# Substitutions in a nanobody against a PemK/MazF family toxin

The target, a type II toxin-antitoxin system PemK/MazF family toxin from Campylobacter helveticus: MMVLSNEICKGDIYLIQFDPTIGDEIAKTRPAVILDNNYSNLELRIVVPITSWQDKFETWDWMLKLNANTLNGLAKDSAINCYQIKSISLERFVKKIGVVNPHTLKMINLIITSILLILFRS

The starting nanobody: QVQLQESGGGLVQAGGSLRLSCAASGQTSSIDNMGWFRQAPGKEREFVALIDLDDGATYYADSVQGRFTISRDNAETTVYLQMNSLKPEDTAVYYCAAEAKDSRNPGSLFDYWGQGTQVTVSS

The predicted pose of the binder on its target:
């Protein structure tokens, strides 16, 4: 059940095994958004995991709401957890289930940038 | 330790339906996800469906989307796979699988596997 590197595209949603984990690291097999197009030529991809939506996430700046639809393959409204960005092995990939639209990708990038930005010019 | 026992397999005509069951026993409080995989003769084992035992979210392979439904019994750690509109291509041994909270084998599929149940769809 191997996913081939040339099939994985930025904006895809894959089921990914996140275990083993430690502490507050997001765990279990769950969907995640692929953020890069094989940038490093290593057997790695940069991803952000998805979890089911909870009302408390309205105030969590790193959570991006993602409504279920036929393109993204989700069954219920969800949250993209941009804080749990990680570089992971292709061996963790289970199956593609959908894609996100370019606007969602842009929003993910903006949130990650906001988390990481050193504010010295704004 | 967790043991998984599948049931419900059998022979069915194309277009028919079957419902598979998977009962988990043992240390079931340590299970985060349960799902179904299948393996046809001469092919690799492939993902079919997954259910998150905490929040009930479900995910399906494209080949079964809209025809198969994974569900669970809230009172027990038992999951079901309702298979509708069956095709000869669905013929396979179906395996129940469970993922533990402390999975120790990255790149492995799931931590616990059942013995499998045969589903045969005749044309």
């Amino acid at each position: 059940m191997m996913v081939l590197s040339n099939e994985i595209c930025k904006g895809d949603i894959y089921l990914i095994q996140f275990d083993p984990t430690i502490g507050d690291e997001i765990a279990k097999t769950r969907p995640a958004v692929i953020l890069d197009n094989n940038y490093s030529n290593l057997e790695l991809r940069i991803v952000v995991p998805i979890t089911s939506w909870q009302d408390k996430f309205e105030t969590w700046d790193w959570m991006l709401k993602l409504n279920a639809n036929t393109l993204n393959g989700l069954a219920k409204d969800s949250a993209i957890n941009c804080y749990q960005i990680k570089s992971i092995s292709l061996e963790r990939f289970v199956k593609k289930i959908g894609v996100v639209n370019p606007h969602t990708l842009k929003m993910i990038n903006l949130i990650i940038t906001s988390i990481l930005l050193i504010l010295f010019r704004s | 330790q967790v043991q998984l026992q599948e049931s419900g397999g059998g022979l069915v005509q194309a277009g028919g339906s079957l419902r598979l069951s998977c009962a988990a026993s043992g240390q079931t409080s340590s299970i985060d996800n349960m799902g179904w995989f299948r393996q046809a003769p001469g092919k690799e084992r492939e993902f079919v469906a997954l259910i998150d035992l905490d929040d009930g979210a479900t995910y399906y392979a494209d080949s079964v989307q809209g025809r198969f439904t994974i569900s669970r019994d809230n009172a027990e750690t038992t999951v079901y796979l309702q298979m509708n509109s069956l095709k000869p291509e669905d013929t396979a041994v179906y395996y129940c699988a469970a993922e533990a909270k402390d999975s120790r084998n990255p790149g492995s599929l799931f931590d616990y596997w059942g013995q499998g149940t045969q589903v045969t769809v005749s044309s």

The site combined a strand surface, including target L15, Q17, T29, P31 and V94, with loops bearing D19, K28 and K76. All three CDRs and part of the framework contacted it. Numbering runs sequentially along each chain, not by an antibody scheme.

However plausible, the structures and binding effects here were computed, not measured. Each variant was made from, and compared with, the best design so far, called the working design.

## 1. D32Y/D102N/R104K

When D32Y/D102N/R104K was applied, predicted binding went up. In CDR1, D32 had placed a negative charge near target D19. Tyrosine removed that charge, hydrogen-bonded to D19 and still packed against target K28. In CDR3, N102 formed hydrogen bonds with target D19 and T21, where D102 had made no stable contact. Position 104 stayed unengaged, and binder S103 lost its packing on D19.

Relief of repulsion was a likely contributor, although no substitution was tested alone. This variant became the working design.

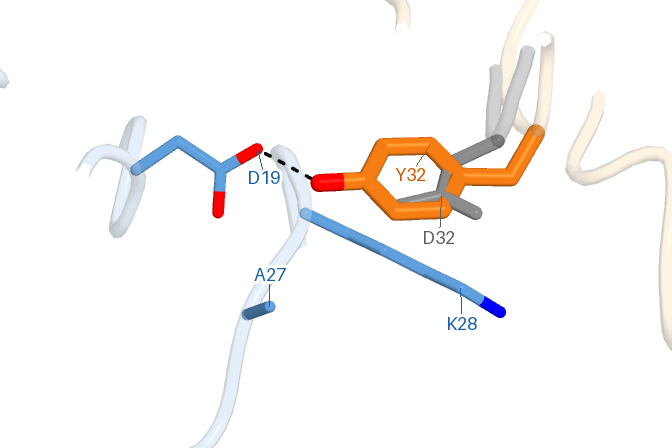
D32Y beside target D19, A27 and K28, with the old side chain gray, the new one orange and target residues blue. Here and below, any dashes link polar atoms that lie close in one sampled model; the text follows the consensus of the predictions, so the two can differ.

## 2. L50F

With L50F, the binder was expected to bind less avidly. In CDR2, L50 had packed against target T29, and the larger phenylalanine reached L15 as well. Added hydrophobic contact often helps, so the contacts did not explain the decline. Leucine was retained.

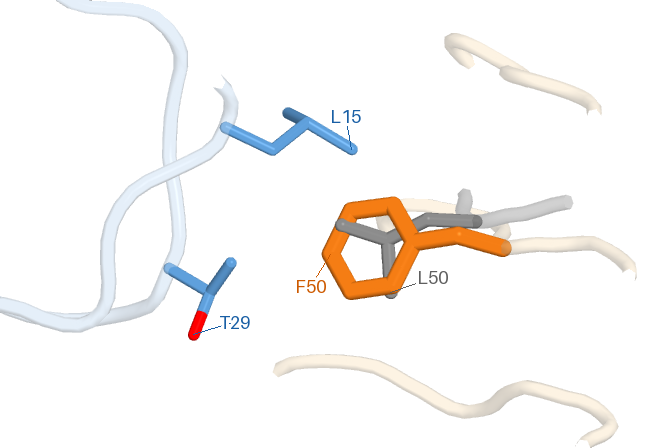
L50F with target L15 and T29.

## 3. K101A

Predicted binding under K101A was impaired. K101, in CDR3, had only grazed target D19, and alanine made no stable contact. Binder N102 lost its backbone-mediated hydrogen bonds to target D19 and T21, while binder L109 exchanged target M1 for R92. The lysine may have supported the loop or offset nearby negative charge, and it was kept.

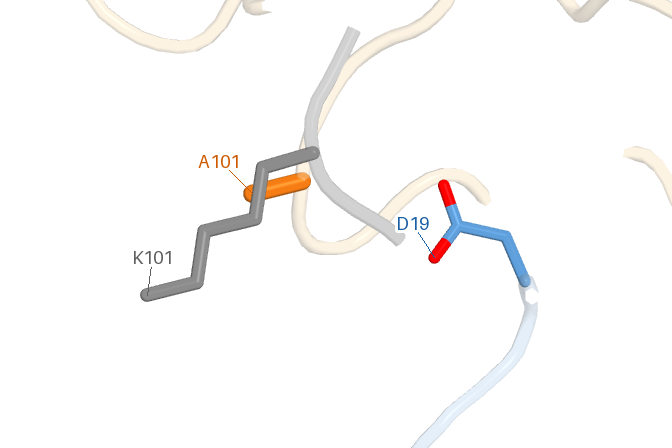
K101A near target D19.

## 4. E99D

The E99D variant was compared with the working design, and its computed binding was much worse. In CDR3, E99 had packed against target K28 and T29 and hydrogen-bonded to both the side chain and backbone of T29. Aspartate kept those bonds and engaged target Q17, but lost the packing while remaining near D19. Binder Y32 and N102 also lost hydrogen bonds.

Shortening the side chain by one methylene apparently disturbed a wider network. E99 stayed.

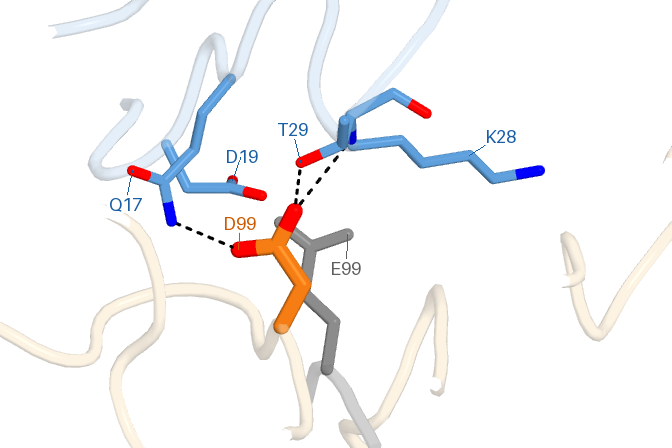
E99D among target Q17, D19, K28 and T29.

## 5. S103V

Modelling indicated that S103V left binding about the same. This CDR3 serine had only skimmed target Q17, D19 and P20, and valine found no lasting partner. Elsewhere, binder L109 gained packing on target R92, and N102 lost its bond to D19. The position seemed peripheral, and the substitution was not adopted.

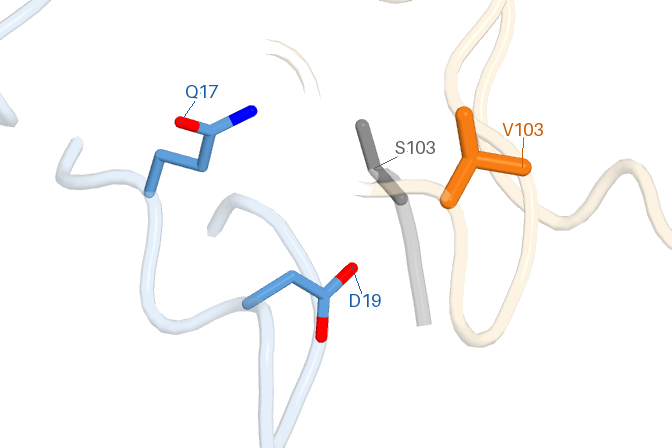
S103V near target Q17 and D19.

## 6. Y32D/E99D/P106S

Making Y32D/E99D/P106S lowered predicted binding. D32 replaced a hydrogen bond to target D19 with like-charge proximity. D99 kept a bond to the side chain of target T29, but lost the backbone bond and the packing on K28 and T29. Neither residue at CDR3 position 106 held a contact.

Binder N33, D54 and L109 gained packing, while N102 and L109 lost hydrogen bonds. The decline was smaller than for E99D alone, suggesting that the effects were not simply additive. The variant was set aside.

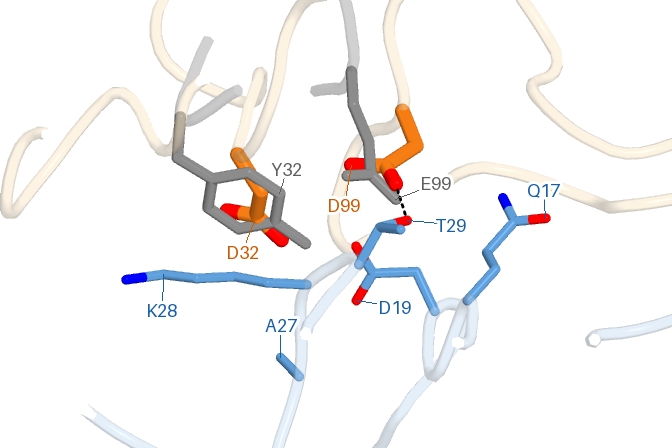
E99D and Y32D with target Q17, D19, A27, K28 and T29.

## 7. D54Y/D55E/A57L

When D54Y/D55E/A57L was applied to CDR2, predicted binding fell sharply. D54 had formed a salt bridge with target K28, D55 had hydrogen-bonded to target S52 and K76, and A57 had lightly brushed those two residues.

The variant could not be placed reliably on the target, so its contacts were unknown. Charge loss or crowding by three larger side chains might have been responsible. None was kept.

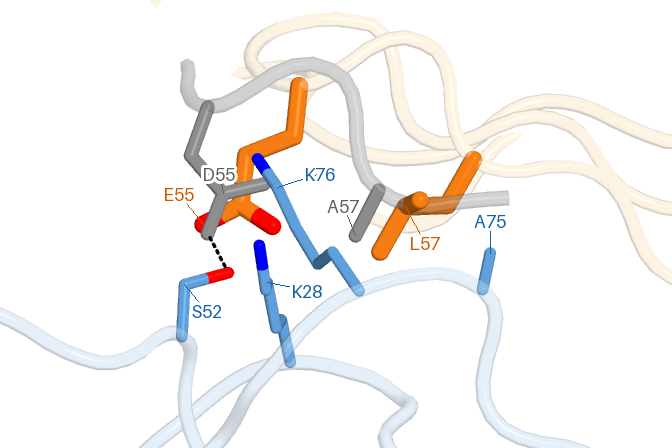
D55E and A57L with target K28, S52, A75 and K76.

## 8. S103A/P106T/S108K

With S103A/P106T/S108K, the binder was expected to bind more avidly. These CDR3 positions made little contact before or after: A103 and T106 had no stable partner, and K108, like the serine, only grazed target Q17.

The gains lay elsewhere. In the framework, E44 hydrogen-bonded to the backbone of target M1, and D62 formed a salt bridge with target K95. The backbone bond to Q17 passed from binder L109 to F110, while N102 lost its backbone-mediated bonds. A change in loop shape may have reseated the binder. All three substitutions entered the working design.

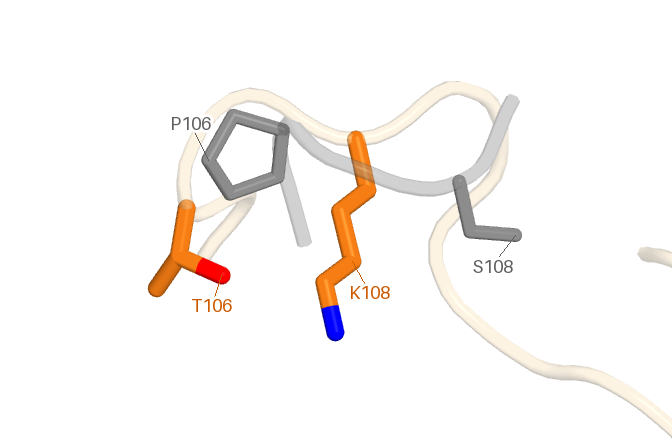
P106T and S108K, with no target residue near enough to be drawn.

## 9. Y32D/N33D/L109F

Predicted binding under Y32D/N33D/L109F was severely impaired, and no dependable binding geometry emerged. In CDR1, Y32 had engaged target D19 and K28, and N33 had hydrogen-bonded to the backbone of target T29. In CDR3, L109 had packed against target M1, Q17, R92 and V94.

Two added carboxylates near D19 could have been repulsive, but the bulkier phenylalanine could also have contributed. The working design was unchanged.

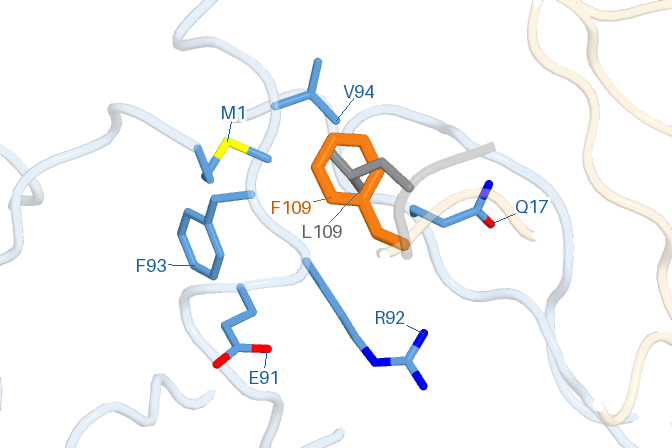
L109F with target M1, Q17, E91, R92, F93 and V94.

## 10. Y59F

The Y59F variant was judged worse in computed binding. In CDR2, Y59 had packed against target L15, P31, A75 and I97. Phenylalanine kept all but A75, and binder E44 lost its bond to target M1. Because only the hydroxyl was removed, that group probably helped seat the ring against the loop bearing A75. Tyrosine was retained.

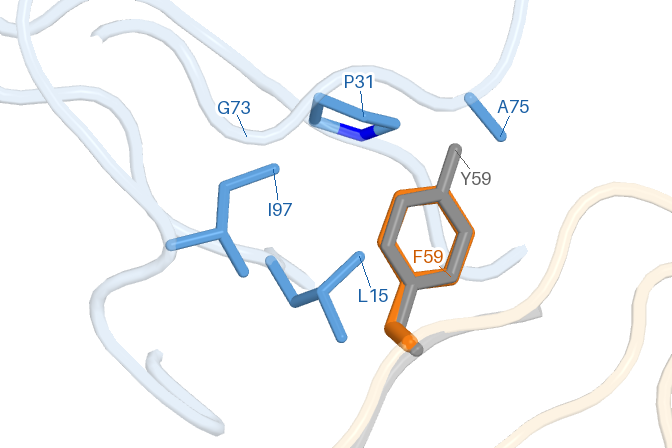
Y59F with target L15, P31, G73, A75 and I97.

## 11. D54E/G107V/L109G

Modelling suggested that D54E/G107V/L109G left binding essentially intact. In CDR2, E54 preserved the salt bridge with target K28. In CDR3, V107 lost glycine's marginal contact with target E91. G109 gave up the leucine's packing, only brushing target Q17, and binder F110 lost its bond to Q17.

The contacts did not explain why these losses cost so little. The variant was not carried forward.

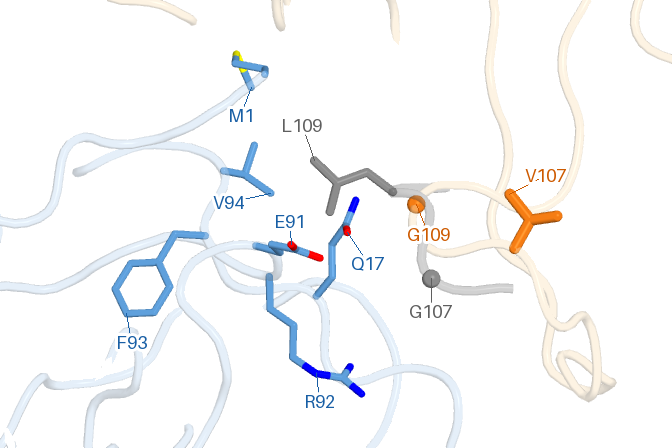
L109G and G107V with target M1, Q17, E91, R92, F93 and V94.

## 12. L50S/E99Y/K108H

Making L50S/E99Y/K108H drove predicted binding far down and left the complex without a trustworthy arrangement. L50 and E99 had both packed against target T29, with E99 also supplying hydrogen bonds, whereas K108 had hardly reached target Q17. Shrinking one partner of T29 while enlarging another may have spoiled the fit, though the effects could not be separated. All three were discarded.

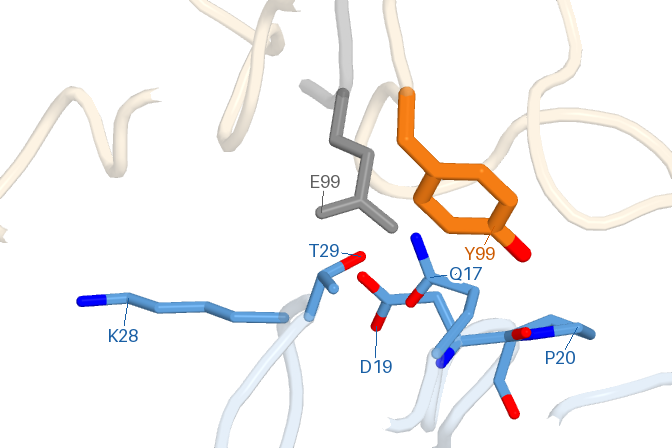
E99Y with target Q17, D19, P20, K28 and T29.

## 13. L50F

When L50F was applied to the current working design, predicted binding went up. As in variant 2, phenylalanine added target L15 to the contact with T29. This time binder Y59 also gained packing on target L74 and a hydrogen bond to the backbone of A75, although E44 lost its bond to M1.

The two backgrounds differed only by S103A/P106T/S108K, so the value of F50 appeared to depend on CDR3, perhaps through how the binder was seated. F50 joined the working design.

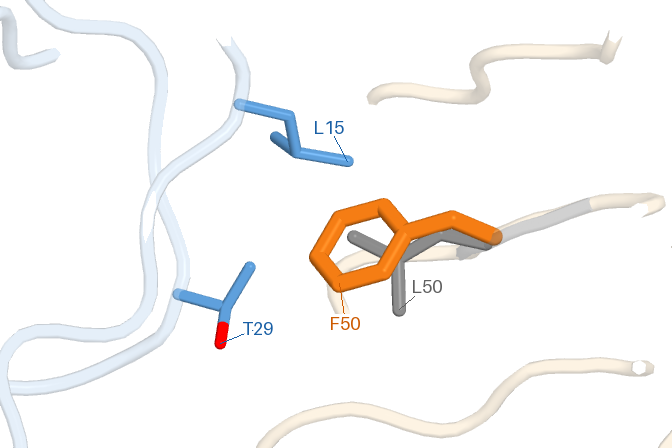
L50F beside target L15 and T29.

## 14. F50Y

With F50Y, the binder was expected to bind less avidly. Tyrosine kept the packing on target L15 and T29 and added a hydrogen bond to the T29 backbone, but binder N33 lost its own bond to that backbone. The hydroxyl seemed to displace an existing partner, probably paying a desolvation cost for no net gain. F50 stayed.

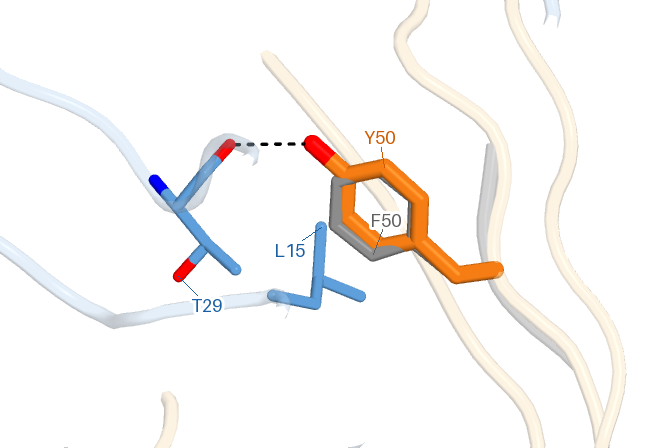
F50Y with target L15 and T29.

## 15. D55N/Y59L/F110Y

Predicted binding under D55N/Y59L/F110Y was greatly impaired, and the binder's placement became uncertain. D55 had engaged target S52 and K76, Y59 had covered the patch around target P31 and A75, and F110 had made a backbone bond to target Q17. Losing the tyrosine was a plausible cause, given variant 10, but the other substitutions were not tested alone. None was adopted.

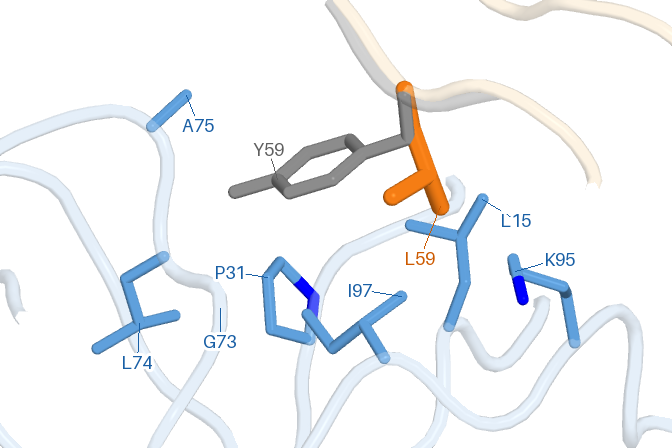
Y59L, with the variant overlaid on the earlier design's pose, beside target L15, P31, G73, L74, A75, K95 and I97.

## The final design and the target's preferences

Variant 13 was best overall, with a confidently modelled interface and far better predicted binding than the start. It carried D32Y/L50F/D102N/S103A/R104K/P106T/S108K.

Its sequence: QVQLQESGGGLVQAGGSLRLSCAASGQTSSIYNMGWFRQAPGKEREFVAFIDLDDGATYYADSVQGRFTISRDNAETTVYLQMNSLKPEDTAVYYCAAEAKNAKNTGKLFDYWGQGTQVTVSS

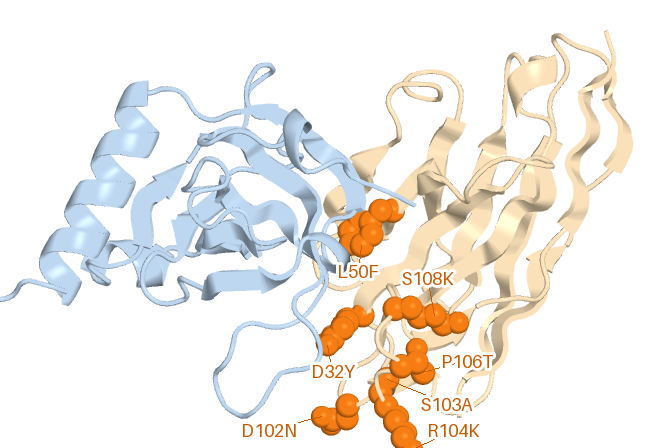
The final complex, with the target pale blue, the binder pale orange and side chains that differ from the start as orange spheres.

The predictions favored aromatic binder residues around target L15: framework F47, which was never varied, Y59 with its hydroxyl, and F50, though only with the revised CDR3. At target T29, they favored the reach of E99, alongside a hydrogen bond from N33.

Acidic binder residues suited the target's lysines, with D52 and D54 at K28, D55 at K76 and D62 at K95. Near target D19, the better designs carried neutral Y32 and retained K101, although E99 and D111 remained nearby. Binder positions 103 and 109 appeared more tolerant.

The predictions argued against adding negative charge near target D19, shortening binder E99, removing the hydroxyl of Y59, adding one to F50, or enlarging positions 54, 55 and 57 together.